# Reading a Binder Against a Muconolactone Isomerase Domain

Our target is the muconolactone isomerase domain-containing protein from Sphingobacteriales bacterium UPWRP_1, possibly one domain of it. Enzymes of this family help bacteria break down aromatic compounds.

Target sequence: MSLYMIDIQLPDDFTPDFIELIPYQRAHIDQLMNNGKVVSYSLAANRSKLWVIIDADNRREVYDILSGFPIFDYIKPIVSELAFHNHAEHGLLQFSLN

The site is a helix with its neighbouring loops and a strand. Pro16, Phe18, Ile19, Ile22, Pro23 and Leu43 offer greasy surface. Around them sit charges: Asp12, Asp13, Glu20 and Asp30 are negative, Arg26 and Arg47 positive.

The binder is a 71-residue minibinder that meets this site with helix 1, the loop after it, and helix 3.

Starting binder sequence: SEEEKEELYKQLQSLAFDLASLLMFKGEDGELNEEFRSAFKEFEEIYEEAGEDAPPYFKEYYEKFKEALNQ

Co-folded model of the target and the binder:
């Protein structure tokens, strides 16, 4: 298994057809997060880009997962395999602090 | 000015994205949360400022999200 960073360019204009898909996209990606295929996702403040970290066995599975996104026809994904992914460890000290 | 109009349209577009995303966070009684209500108020204010010249699909977004609040 490997982690992949998906850099997704969102469309310049959010047409009604695209906007209609957003609730379905949000539900879909949250479900993928619940089942462990999506590790995290982040949206740019200006809503121009979406970054997704996917846990997959290979690039083919990554593209299979992306092809299932409701907004797939509107996006331009760039897939990069990650050598590692680090994040700040918060919470343990905060949970223990008085 | 044309620059001010373009900024208003980008703000409306971003808020429409946010509002569409927030539709998934209805409570058990089907009531939309405070974040949705706050974002819609901001959308409405900017939509009124944009005026009649705004692309007609912003009116479609306004009507859709307003209807969602009335459920």
């Amino acid at each position: 298994m490997s982690l992949y960073m998906i850099d997704i360019q969102l469309p310049d204009d959010f047409t009604p057809d695209f906007i209609e898909l957003i609730p379905y996209q949000r539900a879909h990606i949250d479900q993928l997060m619940n089942n462990g295929k999506v590790v995290s996702y982040s949206l740019a403040a200006n809503r121009s880009k979406l970054w997704v970290i996917i846990d997959a066995d290979n690039r083919r599975e990554v593209y299979d997962i992306l092809s299932g996104f409701p907004i797939f026809d509107y996006i331009k994904p760039i897939v990069s395999e990650l050598a590692f992914h680090n994040h700040a460890e918060h919470g343990l000290l905060q949970f223990s602090l008085n | 000015s044309e620059e001010e109009k373009e900024e208003l349209y980008k703000q409306l577009q971003s808020l429409a994205f946010d509002l569409a995303s927030l539709l998934m966070f209805k409570g058990e009684d089907g009531e939309l949360n405070e974040e949705f209500r706050s974002a819609f108020k901001e959308f409405e204010e900017i939509y009124e400022e944009a005026g009649e010249d705004a692309p007609p699909y912003f009116k479609e977004y306004y009507e859709k999200f307003k209807e969602a609040l009335n459920q």

Every structure here, and every verdict on binding, is a computational estimate rather than a measurement, so whether any of these designs really binds is unknown. Each variant is built on the best design so far, which I call the baseline. At the outset, that is the starting design.

## 1. Ala20Tyr and Tyr61Met

Ala20, on helix 1 of the binder, rests against target Ile22. Tyr61, on helix 3, touches Pro16 and Ile19, and its side chain hydrogen-bonds to the backbone of Phe14 and Thr15. Both mutations go in together.

If Ala20Tyr and Tyr61Met are tested, they should come out behind the baseline, which stays as it is. The model settles on no reliable pose, so the new contacts can't be read. Tyrosine's bulk may be hard to fit where a small alanine sat.

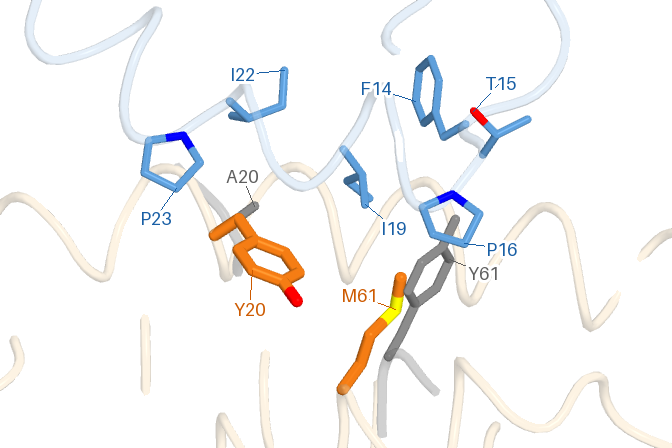
Close-up of Tyr61Met and Ala20Tyr near target Phe14, Pro16, Ile19 and Ile22, with the old side chains gray, the new ones orange and the target's residues blue. Here and below, any dashes link polar atoms that lie close in one sampled model; some don't hold up in repeat predictions, and the text doesn't count them.

## 2. Gln13Arg and Tyr61Asp

Gln13, on helix 1, touches target Phe14 and hydrogen-bonds to its backbone through the side chain. The second mutation returns to Tyr61 and its contacts with Pro16, Ile19 and the loop backbone.

Carrying Gln13Arg and Tyr61Asp, the binder is predicted to bind far worse than the baseline, which is kept. Again no trustworthy pose emerges. Aspartate probably puts a negative charge against greasy surface that suited tyrosine's ring.

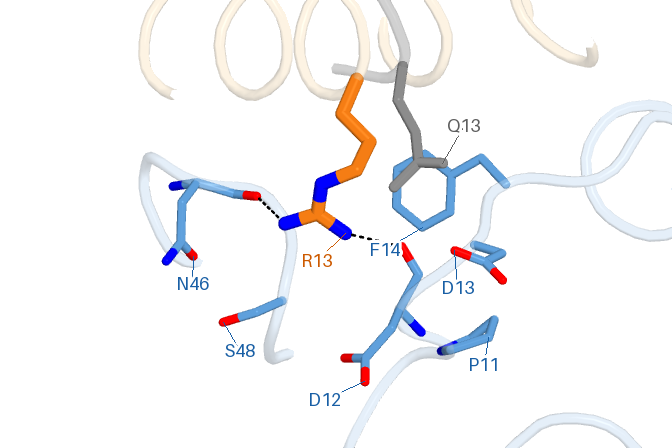
Close-up of Gln13Arg, with target Asp12, Asp13, Phe14 and Asn46 among the residues drawn.

## 3. Phe17Leu and Tyr61Trp

Phe17, in the middle of helix 1, touches five target residues: Phe14, Phe18, Ile22, Leu43 and Arg47. It becomes leucine, while Tyr61 becomes tryptophan.

Computed for Phe17Leu with Tyr61Trp: roughly unaltered binding to the target. The baseline stays. Leu17 gives up Phe18 but gains Ile19, and keeps the rest. Trp61 holds Phe14 and Ile19, without the backbone hydrogen bonds or the Pro16 contact. Greasy residues replacing aromatic ones may preserve enough of the surface to balance the losses.

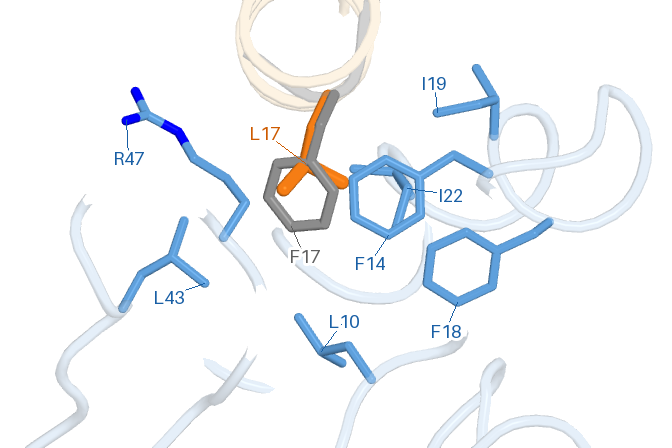
Close-up of Phe17Leu, with target Phe14, Phe18, Ile19, Ile22, Leu43 and Arg47 among the residues drawn.

## 4. Lys10Tyr, Gln13Leu, Asp18Asn and Phe25Trp

Lys10 has no lasting contact with the target. Gln13 holds Phe14, Asp18 forms a salt bridge with target Arg47, and Phe25, in the loop after helix 1, lies against Arg26.

If these four mutations are tested together, they should come out far behind the baseline, which doesn't change. The modelled pose is too uncertain to show new contacts. One likely cost is at position 18: asparagine is neutral and can't form a salt bridge with Arg47.

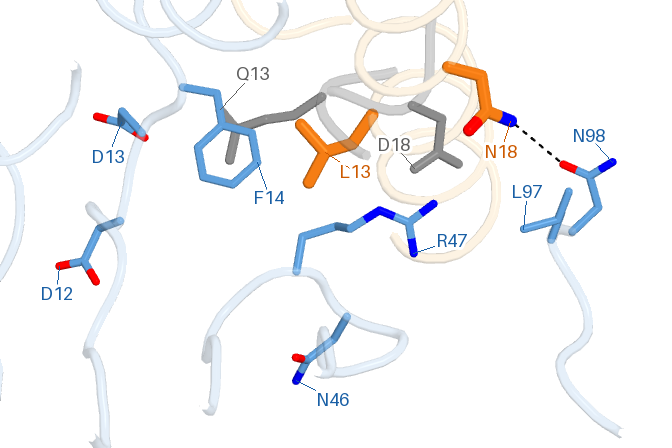
Close-up of Gln13Leu and Asp18Asn, with target Asp13, Phe14, Asn46 and Arg47 among the residues drawn.

## 5. Ser14Leu, Phe17Ile, Ala20Leu and Tyr57Val

Three of these mutations line helix 1: Ser14 touches Arg47, Phe17 covers its five-residue patch, and Ala20 meets Ile22. The fourth is on helix 3, where Tyr57 touches Pro16.

Carrying all four, the binder is expected to bind far worse than the baseline, so none is kept. There is no dependable pose to explain the drop, and with four contact positions changed at once, the blame can't be divided among them.

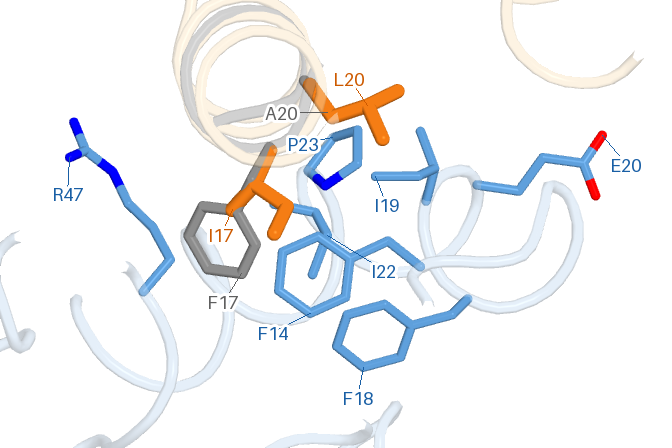
Close-up of Phe17Ile and Ala20Leu, the variant laid onto the earlier design's pose, with target Phe14, Phe18, Ile22 and Arg47 among the residues drawn.

## 6. Ser14Ile and Tyr57Asp

The same two positions, 14 and 57, now change without the other pair. Ser14 starts from its contact with Arg47, and Tyr57 from its contact with Pro16.

Computed for Ser14Ile with Tyr57Asp: far tighter binding to the target. Both mutations carry forward into a new baseline. Ile14 touches Asn46 as well as Arg47, and Asp57 still meets Pro16. Isoleucine's larger side chain plausibly covers more of the target than serine did, though the two mutations aren't separated.

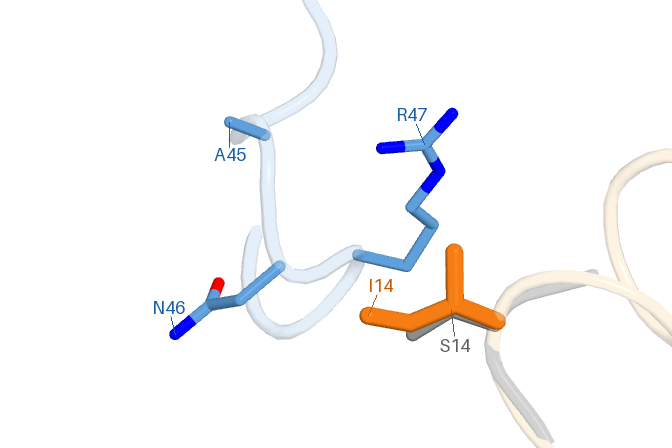
Close-up of Ser14Ile beside target Ala45, Asn46 and Arg47.

## 7. Phe58Trp and Glu60Gly

On helix 3, Phe58 has no lasting contact with the target. Glu60 touches Pro16 but sits near Glu20, which has the same charge.

If Phe58Trp and Glu60Gly are tested, they should come out behind the baseline, which stays put. Trp58 only grazes Phe14 and Ile19, and Gly60 touches nothing. Phe17 gains Leu10 and Ala20 gains Pro23, but Ile14 loses Asn46, and Tyr61 trades its two backbone hydrogen bonds for one to Pro16. Glycine, with no side chain to offer, may simply leave a gap.

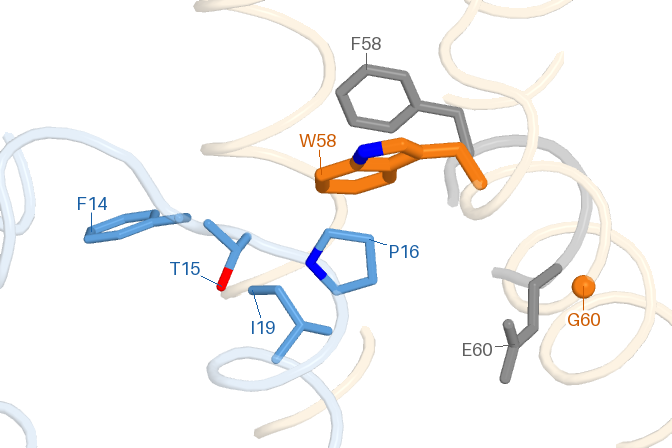
Close-up of Phe58Trp and Glu60Gly, the old binder laid onto the new pose, with target Phe14, Thr15, Pro16 and Ile19.

## 8. Gln13Phe, Asp18Met, Met24Ile and Phe25Thr

Here we have two helix 1 positions and two in the loop. Gln13 holds Phe14, Asp18 pairs with Arg47, Met24 touches Arg26 and Ala27, and Phe25 touches Arg26.

Carrying this set, the binder is predicted to bind far worse than the baseline, and nothing carries over. The new pose can't be trusted. Phenylalanine's side chain can't replace glutamine's hydrogen bond to the Phe14 backbone, which may be part of the loss.

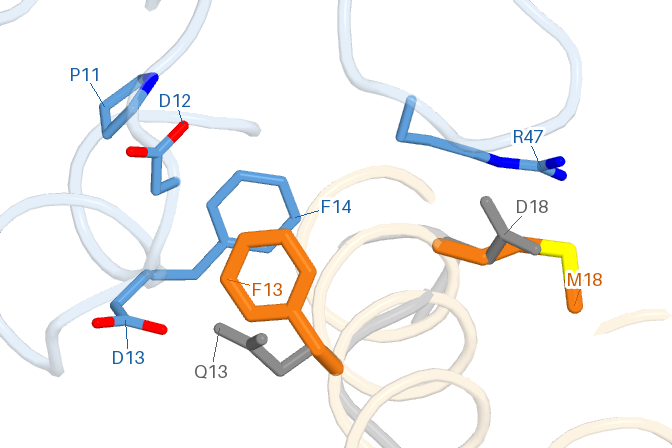
Close-up of Gln13Phe and Asp18Met, the variant laid onto the earlier design's pose, with target Asp12, Asp13, Phe14 and Arg47 among the residues drawn.

## 9. Ala16Val, Ser21Leu and Met24Lys

Ala16 makes slight contact with Ile19. Ser21 hydrogen-bonds to Arg26, and Met24 lies against Arg26 and Ala27.

Computed for these three mutations: weaker binding to the target. The baseline holds. Val16 does touch Ile19 firmly, and Leu21 meets Ile22 and Arg26, but without the hydrogen bond. Lys24 shifts to Pro23. Tyr9 and Gln13 gain hydrogen bonds to Asp13 and the Asp12 backbone, while Phe17 loses Phe18, Ala20 loses Ile22 and Glu60 loses Pro16. Lysine's positive charge probably sits poorly near Arg26.

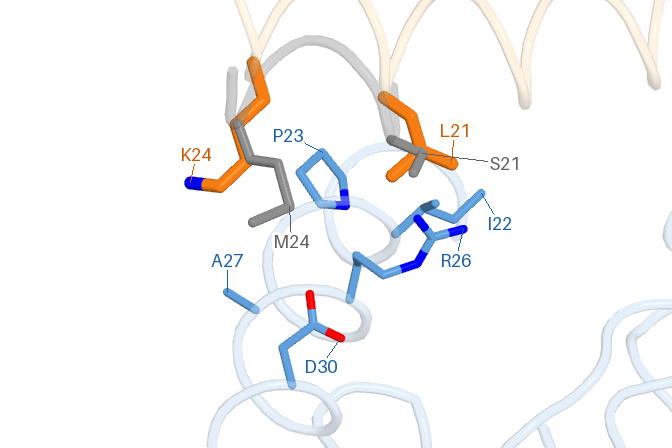
Close-up of Ser21Leu and Met24Lys, with target Ile22, Pro23, Arg26, Ala27 and Asp30.

## 10. Ala16Asn, Met24Leu and Tyr61Ala

Ala16 grazes Ile19, Met24 covers Arg26 and Ala27, and Tyr61 spans Pro16, Ile19 and the backbone of Phe14 and Thr15.

If this trio is tested, it should come out far behind the baseline, which remains in place. No clear pose comes out of the model. Asparagine's polar side chain is a poor match for greasy Ile19, which may contribute.

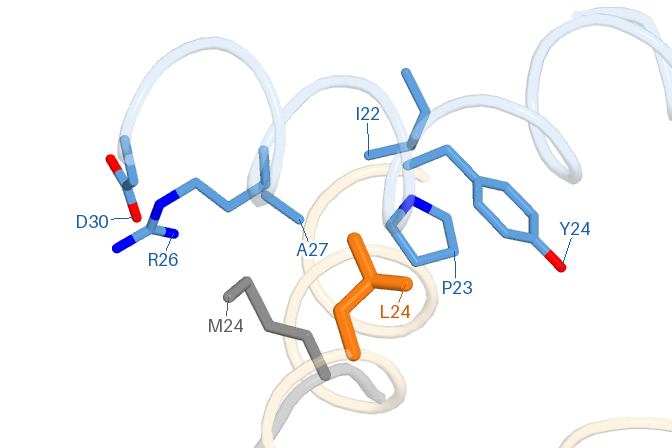
Close-up of Met24Leu, the variant laid onto the earlier design's pose, with target Ile22, Pro23, Arg26 and Ala27 among the residues drawn.

## 11. Asp18Glu, Asp57Phe and Tyr61Trp

Asp18 has its salt bridge with Arg47, and Asp57 its contact with Pro16. Tyr61 again becomes tryptophan.

Carrying these mutations, the binder is modelled to bind worse than the baseline, which survives. Glu18 only brushes Arg47. Phe57 keeps Pro16, Trp61 touches Phe14, Pro16 and Ile19 but makes no backbone hydrogen bonds, and Phe17 gains Leu10. Glutamate has the right charge, so its extra length may be what spoils the pairing.

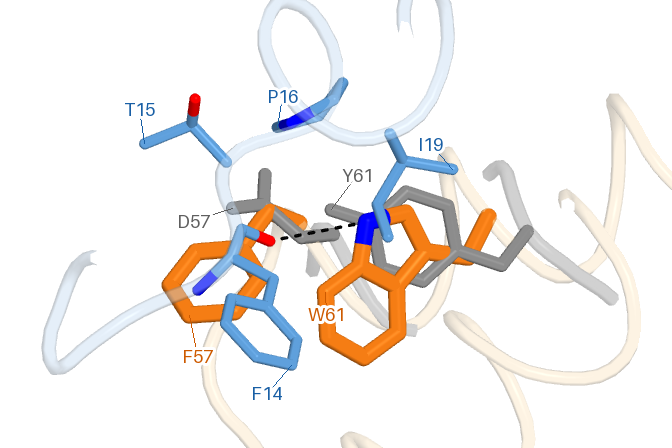
Close-up of Tyr61Trp and Asp57Phe, with target Phe14, Thr15, Pro16 and Ile19.

## 12. Glu60Val and Lys64Asn

Both residues are on helix 3. Glu60 touches Pro16 with its like charge near Glu20, while Lys64 lightly touches Glu20.

Computed for Glu60Val with Lys64Asn: far weaker binding to the target. The baseline is unchanged, and the pose is unresolved. Valine removes a like charge near Glu20, but asparagine also removes lysine's opposite charge, and that attraction may matter more.

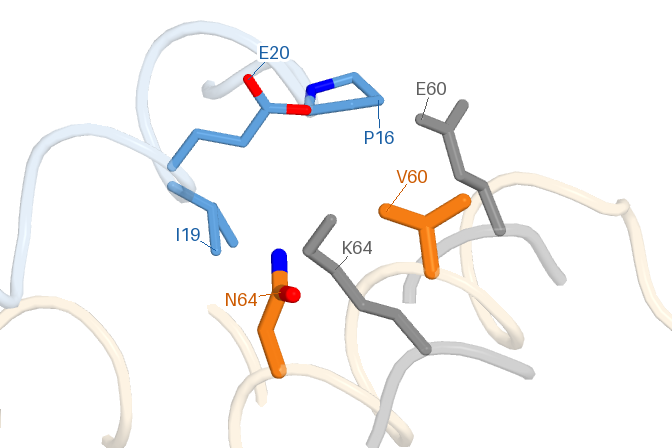
Close-up of Glu60Val and Lys64Asn near target Pro16, Ile19 and Glu20.

## 13. Gln13Arg and Phe25Leu

Arginine returns at position 13, where glutamine holds Phe14, and leucine replaces Phe25 against Arg26.

If Gln13Arg and Phe25Leu are tested, they should come out behind the baseline, so neither is adopted. Arg13 makes only light contact with Asp12, Asp13 and Phe14, and Leu25 hardly reaches Arg26. Phe17 gains Leu10 and Leu23 gains Pro23, but Ile14 loses Asn46 and Tyr61 loses the Thr15 backbone. Arginine's charge suits the aspartates, yet it apparently doesn't make up for glutamine's lost hydrogen bond.

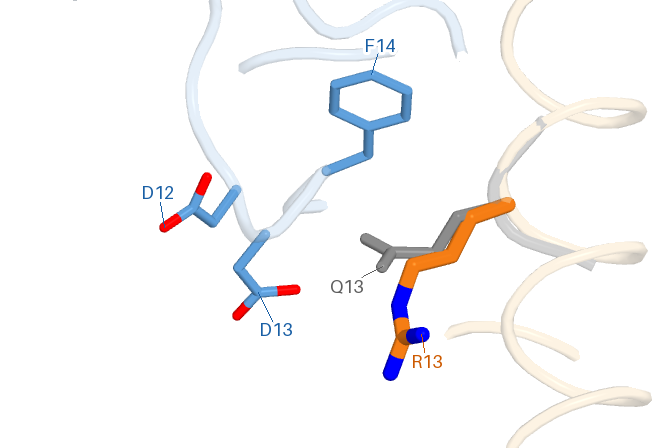
Close-up of Gln13Arg beside target Asp12, Asp13 and Phe14.

## 14. Ile14Ala, Phe17Leu and Ser21Asp

Ile14 touches Asn46 and Arg47, Phe17 covers its five residues, and Ser21 hydrogen-bonds to Arg26.

Carrying all three, the binder is predicted to bind far worse than the baseline, which stays. The pose is too unsure to read. Alanine is much smaller than isoleucine and probably gives up surface at position 14.

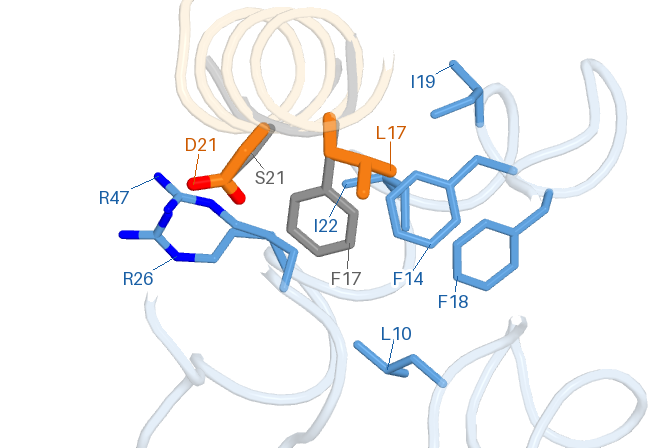
Close-up of Phe17Leu and Ser21Asp, the variant laid onto the earlier design's pose, with target Phe14, Phe18, Ile22, Arg26 and Arg47 among the residues drawn.

## 15. Glu7Arg, Met24Pro, Phe58Trp and Tyr61Val

Glu7 and Phe58 have no lasting target contact. Met24 covers Arg26 and Ala27, and Tyr61 makes its greasy and backbone contacts.

Computed for these four mutations: tighter binding to the target. All four join the baseline. Arg7 still touches nothing, Pro24 meets Pro23, and Trp58 and Val61 both touch Pro16. Lys10 now hydrogen-bonds to the Asp12 backbone, Gln13 touches Asp13 and Ala16 meets Ile19. Lost are Ile14's touch on Asn46, Glu60's on Pro16 and the Ser21 side chain's bond to Arg26. Tryptophan's broad ring against proline is a plausible gain.

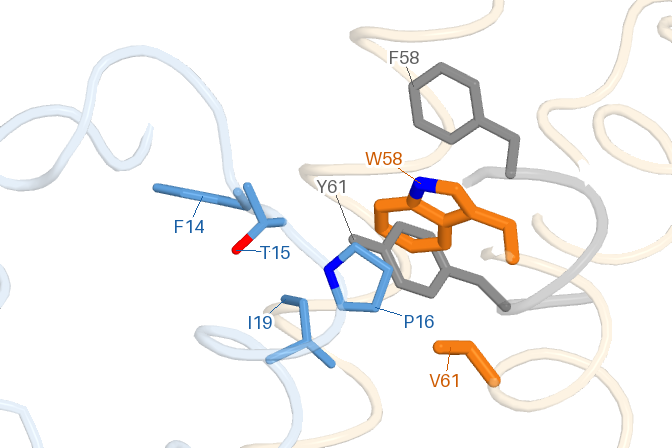
Close-up of Tyr61Val and Phe58Trp, with target Phe14, Thr15, Pro16 and Ile19.

## 16. Gln13Tyr, Asp18Trp, Ala20Trp and Asp57Val

Gln13 touches Asp13 and Phe14 and bonds to the Phe14 backbone. Asp18 pairs with Arg47, Ala20 rests on Ile22 and Pro23, and Asp57 touches Pro16.

If these four are tested, they should come out far behind the baseline, which is retained. No firm pose is found. Tryptophan at 18 carries no charge to pair with Arg47, a likely part of the cost.

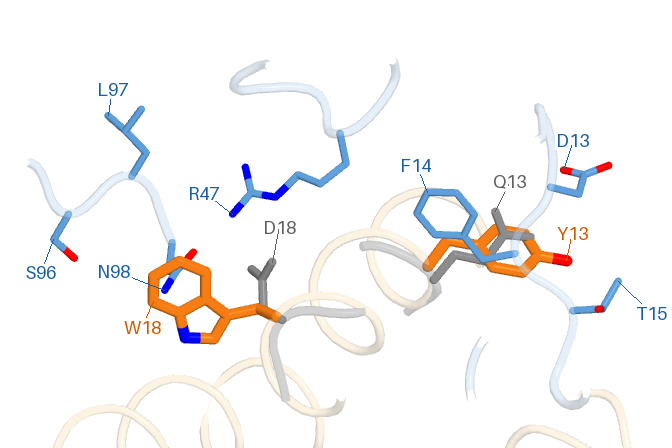
Close-up of Gln13Tyr and Asp18Trp, the variant laid onto the earlier design's pose, with target Asp13, Phe14, Thr15 and Arg47 among the residues drawn.

## 17. Phe17Tyr, Glu35Thr and Phe65Lys

Phe17 still covers Phe14, Phe18, Ile22, Leu43 and Arg47. Glu35, on helix 2, is away from the target, and Phe65 only skims Ile19.

Carrying these mutations, the binder is expected to bind far worse than the baseline, which stands. The contacts don't explain it: Tyr17 touches the same five residues, Thr35 and Lys65 behave as before, and Trp58 even gains Ile19. Tyrosine's polar hydroxyl among greasy neighbours is one possible cost.

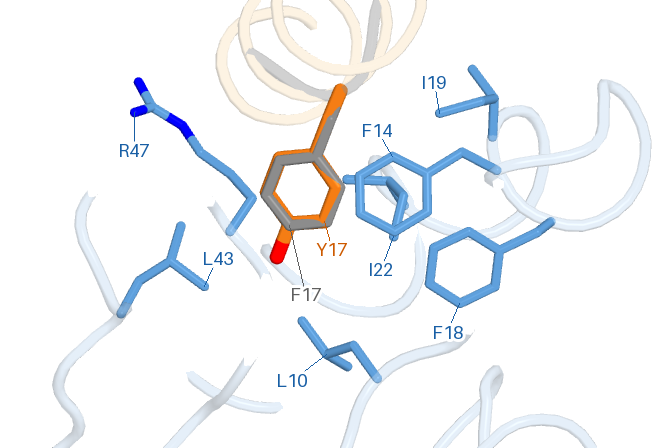
Close-up of Phe17Tyr, with target Phe14, Phe18, Ile22, Leu43 and Arg47 among the residues drawn.

## 18. Phe17Ile, Ser21Met and Phe25Tyr

Phe17 has the same five partners. Ser21 now bonds to Arg26 through its own backbone, and Phe25 touches Arg26 and Asp30.

Computed for Phe17Ile, Ser21Met and Phe25Tyr: tighter binding to the target. All three enter the baseline. Ile17 drops Leu43 and Arg47 but gains Ile19. Met21 touches Ile22 and Leu43 and keeps the backbone bond. Tyr25 adds a hydrogen bond to Asp30, Tyr9 and Gln13 each gain one to Asp13, and Pro24 reaches Arg26. Tyrosine's hydroxyl, a polar partner for Asp30, likely helps.

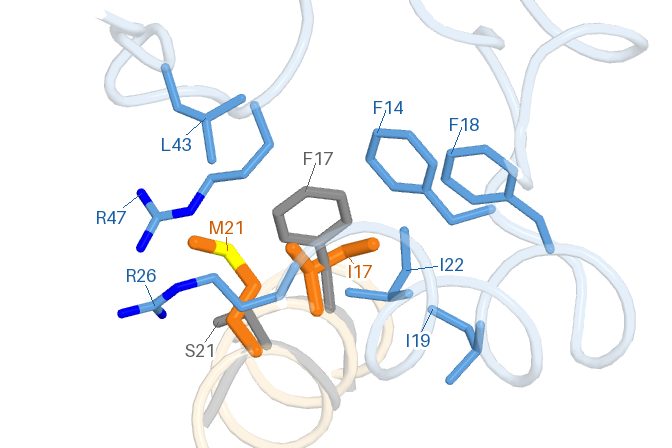
Close-up of Phe17Ile and Ser21Met, with target Phe18, Ile19, Ile22, Arg26 and Leu43 among the residues drawn.

## 19. Ala16Gly, Ile17Phe and Ala68Gly

Ala16 touches Ile19, and Ile17 covers Phe14, Phe18, Ile19 and Ile22. Ala68, on helix 3, has no lasting target contact.

If these mutations are tested, they should come out far behind the baseline, so none is kept. Phe17 regains Leu43 and Arg47, but Gly16 barely meets Ile19. Met21 swaps Leu43 for Arg26, Tyr9 and Gln13 lose their bonds to Asp13, and Glu60 again sits near Glu20. The larger phenylalanine may be taking the room Met21 used at Leu43.

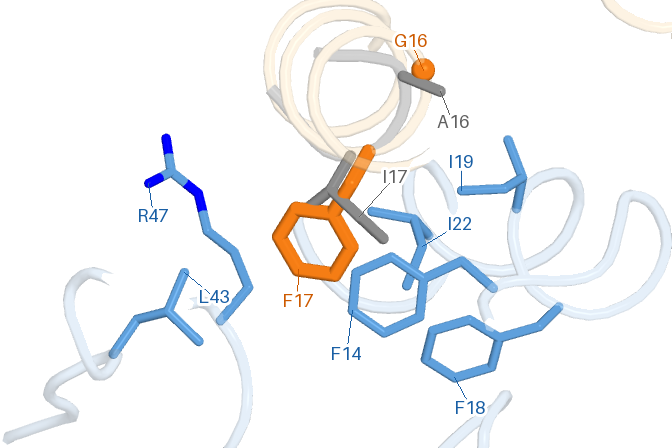
Close-up of Ile17Phe and Ala16Gly, with target Phe14, Phe18, Ile19, Ile22 and Leu43 among the residues drawn.

## The Best Design

The best design overall is variant 18, predicted to bind far better than the starting design. It carries Glu7Arg, Ser14Ile, Phe17Ile, Ser21Met, Met24Pro, Phe25Tyr, Tyr57Asp, Phe58Trp and Tyr61Val.

Final binder sequence: SEEEKERLYKQLQILAIDLAMLLPYKGEDGELNEEFRSAFKEFEEIYEEAGEDAPPDWKEVYEKFKEALNQ

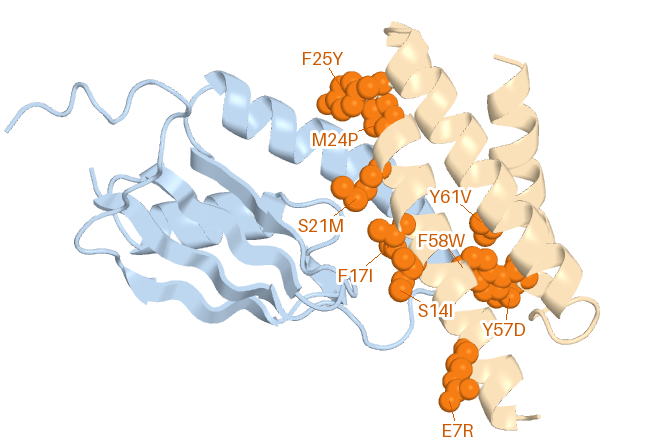
The whole final complex, with the target pale blue, the binder pale orange, and the side chains that differ from the start shown as orange spheres.

## What This Target Wants From a Binder

No mutation was ever tried alone, so these are leanings in the predictions, not proofs.

Helix 1 carries most of the interface. At position 18 the predictions favor aspartate, facing target Arg47: glutamate, asparagine, methionine and tryptophan all appear only in weaker variants. At 13 they favor glutamine, a polar side chain that reaches the Phe14 backbone; arginine, leucine, phenylalanine and tyrosine all fall behind. Positions 16 and 20 favor alanine, and bulk at 20 looks worth avoiding.

Greasy side chains suit 14, 17 and 21, but shape and company matter. Isoleucine at 14 belongs to a large predicted gain, while leucine and alanine there sit in losing sets. Isoleucine at 17 appears in both a losing and a winning set. Methionine at 21 fares better than leucine or aspartate.

In the loop, proline at 24 and tyrosine at 25 are favored, with tyrosine bonding to Asp30. On helix 3, aspartate at 57, tryptophan at 58 and valine at 61 all meet Pro16, and replacing Glu60 has not paid off.

Above all, the predictions advise against giving up the Arg47 salt bridge or the Phe14 backbone bond for extra greasy surface.